# A minibinder against L-asparaginase/GlutRNAGln amidotransferase subunit D

The bacterial target's sequence: MHRVHLITTGGTIEKRYVEQDGSMENTVPQIRRCLSMLRLPDTAITVEELMNIDSLVMTNDHRKLIAERVLAQATEGTPVLVTHGTDTVVETGKVVAETLAQHSAAATVPVVFTGAMTPFGIEGSDALQNLTEALLATRMLPGGVYLAFHGQVFPIANVRKDRENSRFLRID

The starting binder's sequence: SKESEEIQELLLEAFQILMKALGKGVITKDEVKEIERLIKELRKKAGDNEEIRSTIDNMEYFFKQLMANFPIQ

Predicted starting complex, target first:
């Protein structure tokens, strides 16, 4: 049995399409709907709905809280998946990496960030793809902090967002 | 460490090939050969490291599932 702890923090992967007269989150979170569509007989996923914040307005205190919750699971030996808005996911990933580097018990588990460009439930959405790929990454990568996105995976220290082309690029 | 970084790079490379194959619904003969090469190299570098060996085992299991269920081209 592969065990994964999923921490949700917000972003497009959590957004729900609503009528033009308003936008609200008043139903089952979108990530749980994505998970219910997956057939994962060998994987046990626990979900921690930590926050639901646009990553552009996320504070350093928010990122430190995410790192604390990641550390708690990583020290138990549990791989961690974090859903996050793409605009500042690399910033949070670096805070998490810095936090884990101070705790050797956490060094052996993969921590995988992901997000989405298009909300789940819209035709052509990348949410289910990114979630599935990130779940596989938690099974197949060594200890470290990573971003899984659009069929690619990056160590968090070696990635930046290319805003002009709406993609992520490996950097050295 | 240098050896740790090499193992991470090899695992990332193998994972990338597997994800590409998964997205296509087919696995090419060249991809099969490259995964086999990467797994062999990874096992040599892993030595007695049980965590890395377990990670390689997971990757090899998934690879075998793809080969059994996807067309090989």
């Amino acid at each position: 049995m592969h065990r994964v702890h999923l921490i949700t923090t917000g972003g497009t992967i959590e957004k729900r399409y609503v009528e033009q007269d308003g936008s609200m989150e008043n139903t089952v979170p979108q990530i749980r709907r994505c998970l219910s569509m997956l057939r994962l007989p060998d994987t046990a996923i626990t979900v921690e709905e930590l926050m639901n914040i646009d990553s552009l307005v996320m504070t350093n205190d928010h990122r430190k809280l995410i790192a604390e919750r990641v550390l708690a699971q990583a020290t138990e030996g549990t791989p961690v998946l974090v859903t996050h808005g793409t605009d500042t996911v690399v910033e949070t990933g670096k805070v998490v990496a810095e936090t884990l580097a101070q705790h050797s018990a956490a060094a052996t588990v993969p921590v995988v960030f992901t997000g989405a460009m298009t909300p789940f439930g819209i035709e052509g959405s990348d949410a289910l793809q990114n979630l599935t790929e990130a779940l596989l990454a938690t099974r197949m990568l060594p200890g470290g902090v990573y971003l899984a996105f659009h069929g690619q995976v990056f160590p968090i220290a070696n990635v930046r967002k290319d805003r002009e082309n709406s993609r992520f690029l490996r950097i050295d | 460490s240098k050896e740790s970084e090499e193992i991470q790079e090899l695992l990332l490379e193998a994972f990338q090939i597997l994800m590409k194959a998964l997205g296509k619904g087919v696995i090419t003969k060249d991809e099969v050969k490259e995964i086999e090469r990467l797994i062999k190299e990874l096992r040599k570098k892993a030595g007695d490291n049980e965590e890395i060996r377990s990670t390689i085992d997971n990757m090899e299991y998934f690879f075998k599932q793809l080969m059994a269920n996807f067309p090989i081209q």

All structures and binding effects here were computed, so however plausible, they remain unmeasured predictions.

## The target's V153 strand and the surface around M140

In the first trial, Q16→S made for a worse predicted binder than the starting design. Q16, on the binder's helix 1, had rested against the target's Q152 and V153 and hydrogen-bonded to the V153 backbone. Serine was probably too short to reach that strand, and the variant could not be placed reliably.

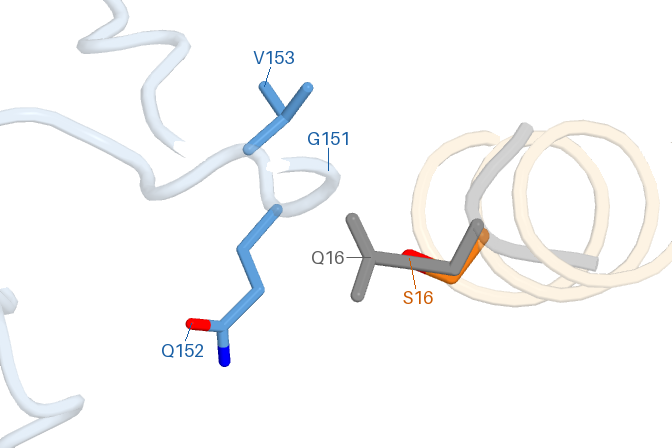
The Q16→S swap beside target G151, Q152 and V153, with the old side chain in gray, the new one in orange and target residues in blue. Dashes in these pictures mark polar contacts in a single prediction; the discussion ignores those that don't recur across predictions.

Next, helix 3 was changed by T55→A, and a large gain in predicted binding followed. Threonine had touched the target's M140 and L141, whereas alanine touched only M140. Removing a branched, partly polar side chain may have let the helix settle better against this greasy surface, and alanine also favors helices. This became the best design so far.

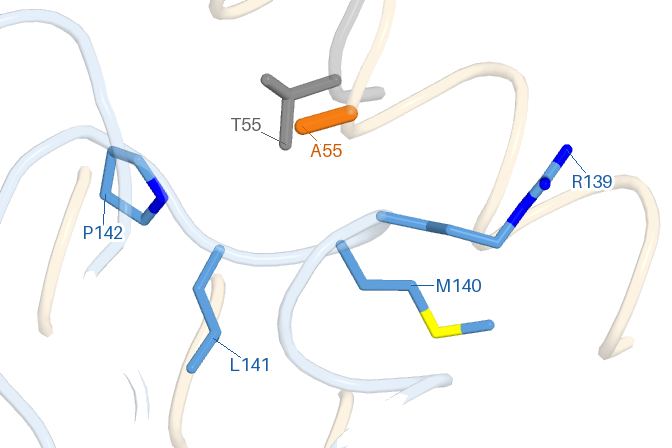
The T55→A swap near target R139, M140, L141 and P142.

With A55 in place, M59→S was tried, and the computed outcome was a steep decline. The binder's methionine had lain against the target's M140, a contact that small, polar serine would be unlikely to sustain. No trustworthy binding position emerged, and M59 stayed.

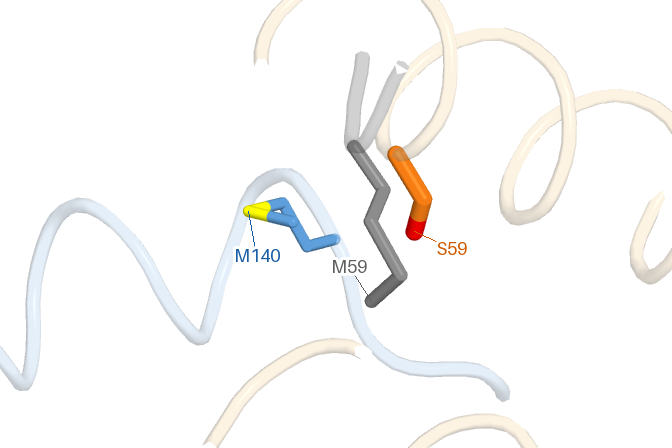
The M59→S swap opposite target M140.

E51→P had essentially no effect on predicted binding. In the best design so far, this helix 3 glutamate met the target's T108 and hydrogen-bonded to the backbone of G143. Proline lost the bond and only grazed T108, which suggested that these loop contacts contributed little. The swap was not kept.

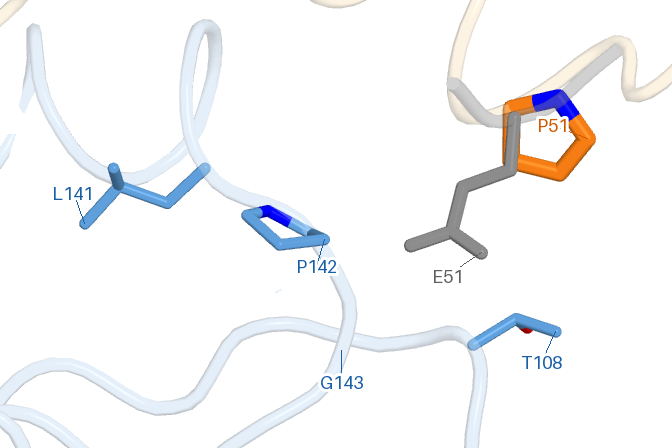
The E51→P swap near target T108, P142 and G143.

Farther along helix 3, F62→Y made for a much worse binder in the model. The phenylalanine ring had sat on the target's L136 and M140, while the tyrosine variant's placement was uncertain. The added hydroxyl may have lacked room or a hydrogen-bonding partner there, and F62 remained.

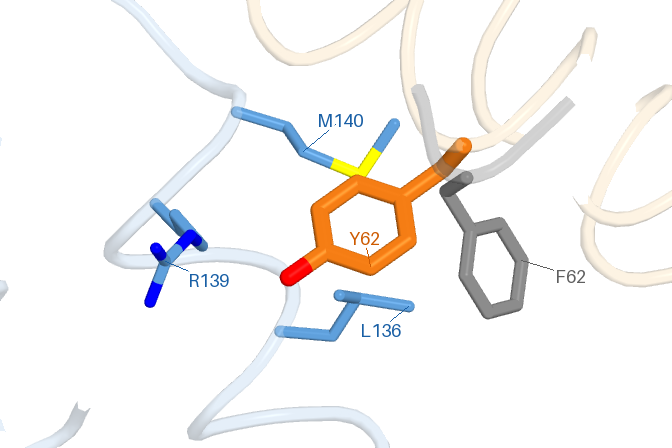
The F62→Y swap beside target L136, R139 and M140.

## The hydrophobic patch and the adjoining strands

Helix 1 was then altered by F15→I, and predicted binding suffered. The ring had spanned the target's L136, A137, M140 and V153, but isoleucine reached only M140 and L141. Elsewhere, the binder's M19 traded L136 for V153, its E51 gained P142, and its Q8 lost P142. The smaller side chain apparently left a gap that these shifts could not make up for, and it was dropped.

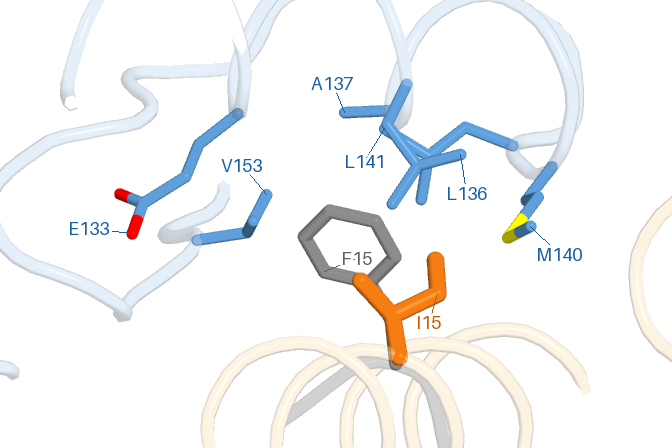
The F15→I swap among target L136, A137, M140, L141 and V153.

The next trial returned to helix 3 with M59→F, and the result was a sharp fall in expected binding. Methionine's contact with the target's M140 gave way to a complex that could not be modelled with confidence. Since both serine and phenylalanine had fared badly, the site seemed to need a nonpolar chain that was also slim and flexible.

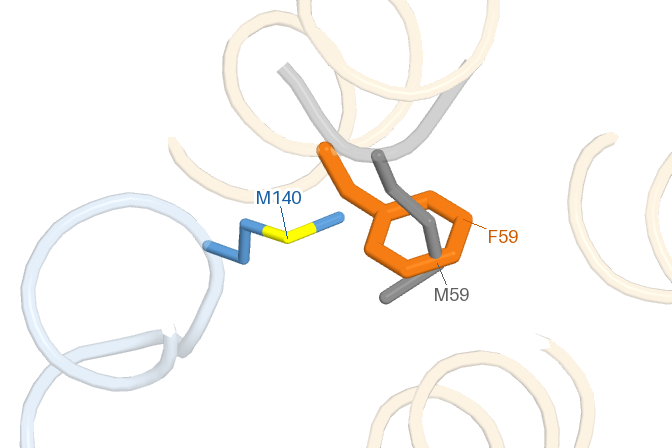
The M59→F swap next to target M140.

Q16→L greatly weakened predicted binding and left no dependable pose. Glutamine had touched the target's Q152 and bonded to the V153 backbone. Leucine had some bulk but no polar tip, while serine had offered polarity without reach. The position probably needed both, and Q16 stayed.

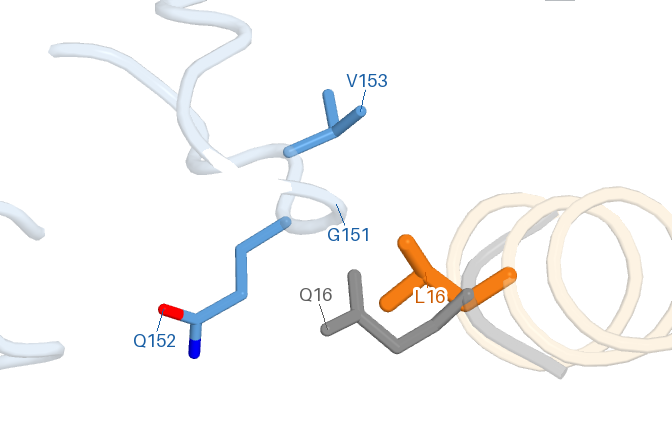
The Q16→L swap alongside target G151, Q152 and V153.

Against this target, L12→D made for a far poorer predicted binder. The helix 1 leucine had nestled among the target's L141, Y146, V153 and P155. Burying a carboxylate in that largely nonpolar pocket would be costly, which may be why the variant found no convincing position. The best design so far still carried only T55→A.

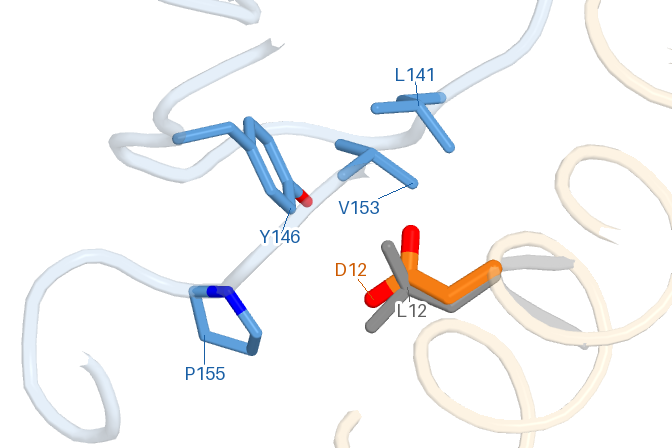
The L12→D variant laid onto the earlier design's pose, with target L141, Y146, V153 and P155.

## From the target's R170 to its E133 helix

Helix 1 was next changed by E9→Y, and a large loss in computed binding followed. Glutamate had formed a salt bridge with the target's R170, which tyrosine only brushed. The swap seemed to give up a charge pair with little in return, and it was set aside.

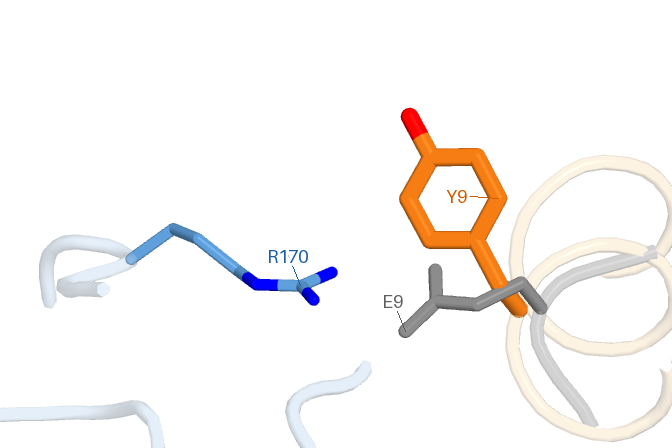
The E9→Y swap facing target R170.

Another change was made on helix 3, F62→R, and the predicted outcome was a severe decline. Where phenylalanine had covered the target's L136 and M140, arginine yielded no reliable arrangement. Like tyrosine, it brought a polar group to a surface that appeared to prefer plain hydrocarbon, so F62 was retained.

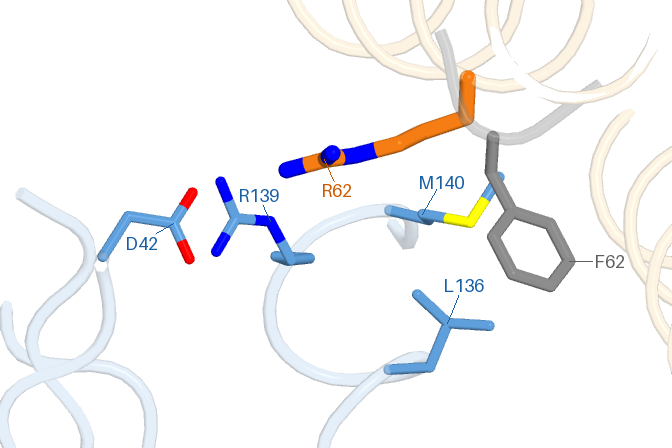
The F62→R swap with target D42, L136, R139 and M140.

L11→G weakened modelled binding drastically and left the binder's position in doubt. Leucine had leaned on P142 in a target loop. Glycine removed that side chain and may also have loosened helix 1, though the trial could not separate the two effects. L11 stayed.

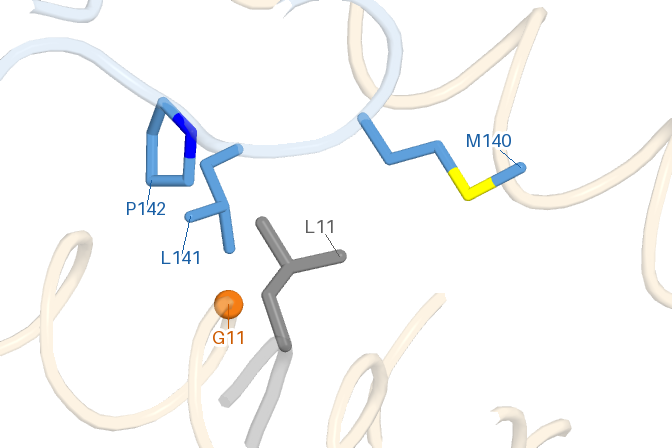
The L11→G swap near target M140, L141 and P142.

Farther along helix 1, L22→R made for a better predicted binder. Leucine had scarcely reached the target's L136, whereas arginine lay against the target's E133 and formed a salt bridge with it. A long, positive side chain evidently suited this acidic spot. With A55 and R22, this became the best design so far.

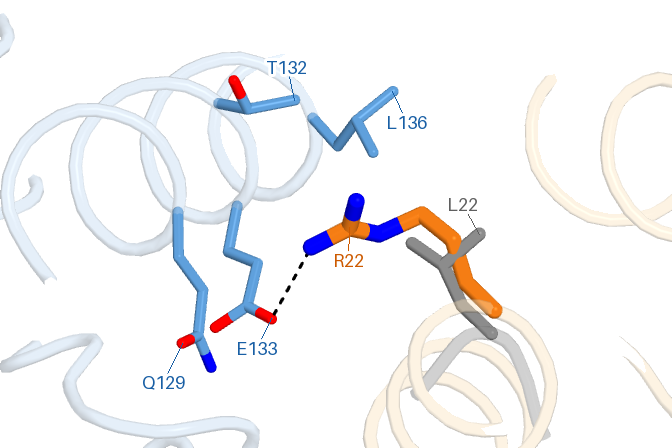
The L22→R swap beside target T132, E133 and L136.

The binder was then changed by L12→I, and its predicted binding was enhanced. Isoleucine kept leucine's contacts with the target's V153 and P155 but gave up L141 and Y146. Meanwhile, the binder's F15 gained contact with E133, its Q16 lost packing against V153, and its R22 lost packing against E133. These contacts did not readily explain the gain, although isoleucine, unlike aspartate, kept the pocket nonpolar. I12 was carried forward.

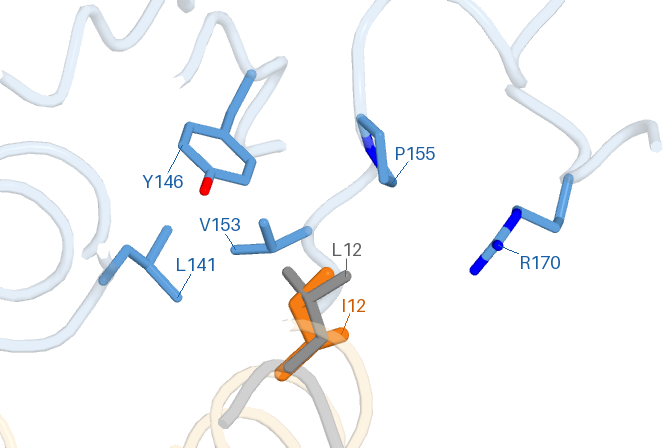
The L12→I swap among target L141, Y146, V153 and P155.

## The rim at the target's R170 and T108

On that background came E9→W, and the computed outcome was no real change. The salt bridge to the target's R170 disappeared, but tryptophan lay across P155, N158 and R170. That broader contact may have repaid the lost charge pair as tyrosine had not, although the two were tried in different backgrounds. E9 was kept.

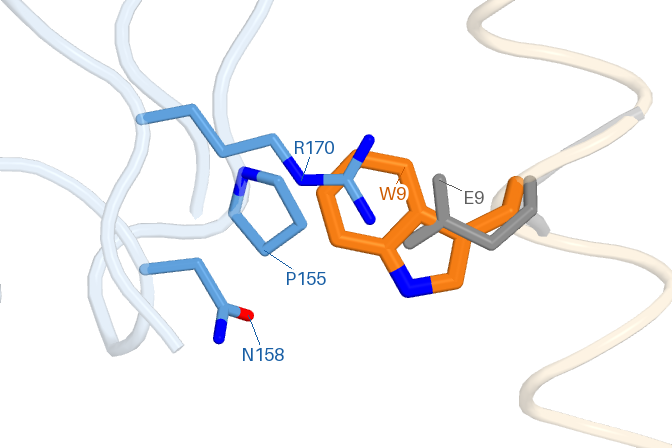
The E9→W swap against target P155, N158 and R170.

E51→Y left predicted binding about where it was. Tyrosine preserved the contact with the target's T108 but lost the hydrogen bond to the G143 backbone. As with proline, losing that bond seemed to cost little, and the swap was not adopted.

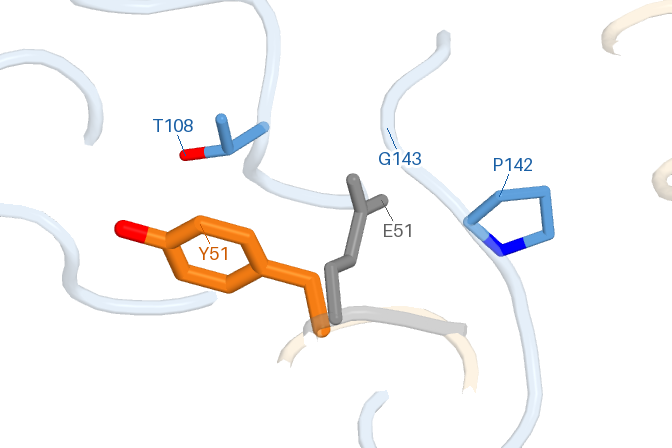
The E51→Y swap near target T108, P142 and G143.

## What the target wants from a binder

The best design overall carried T55→A, L22→R and L12→I. It was predicted to bind far better than the start, with a confidently modelled interface.

Its sequence: SKESEEIQELLIEAFQILMKARGKGVITKDEVKEIERLIKELRKKAGDNEEIRSAIDNMEYFFKQLMANFPIQ

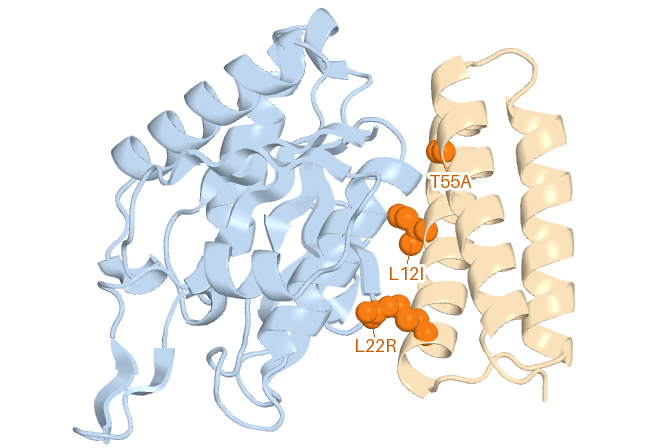
The whole final complex, with the target in pale blue, the binder in pale orange and the side chains that differ from the start as orange spheres.

The predictions favored nonpolar side chains of the right shape over the target's L136, M140, P142, V153 and P155. On the binder's helix 1, that meant leucine at 11, isoleucine at 12 and phenylalanine at 15. On helix 3, it meant a small alanine at 55, a flexible methionine at 59 and phenylalanine at 62. The binder's Q8, M19, I52 and N58 also touched the target but were never varied.

Around that core, the predictions favored glutamine at 16 to reach the target's V153 backbone, and either glutamate or tryptophan at 9, facing R170. Arginine at 22 helped, although its salt bridge to E133 was not among the final model's listed contacts. Position 51 tolerated both replacements tried.

The changes to avoid, on these predictions, were charge or added polarity at 12 and 62, smaller side chains at 11, 15 and 59, a rigid ring at 59, loss of the amide at 16, and tyrosine at 9.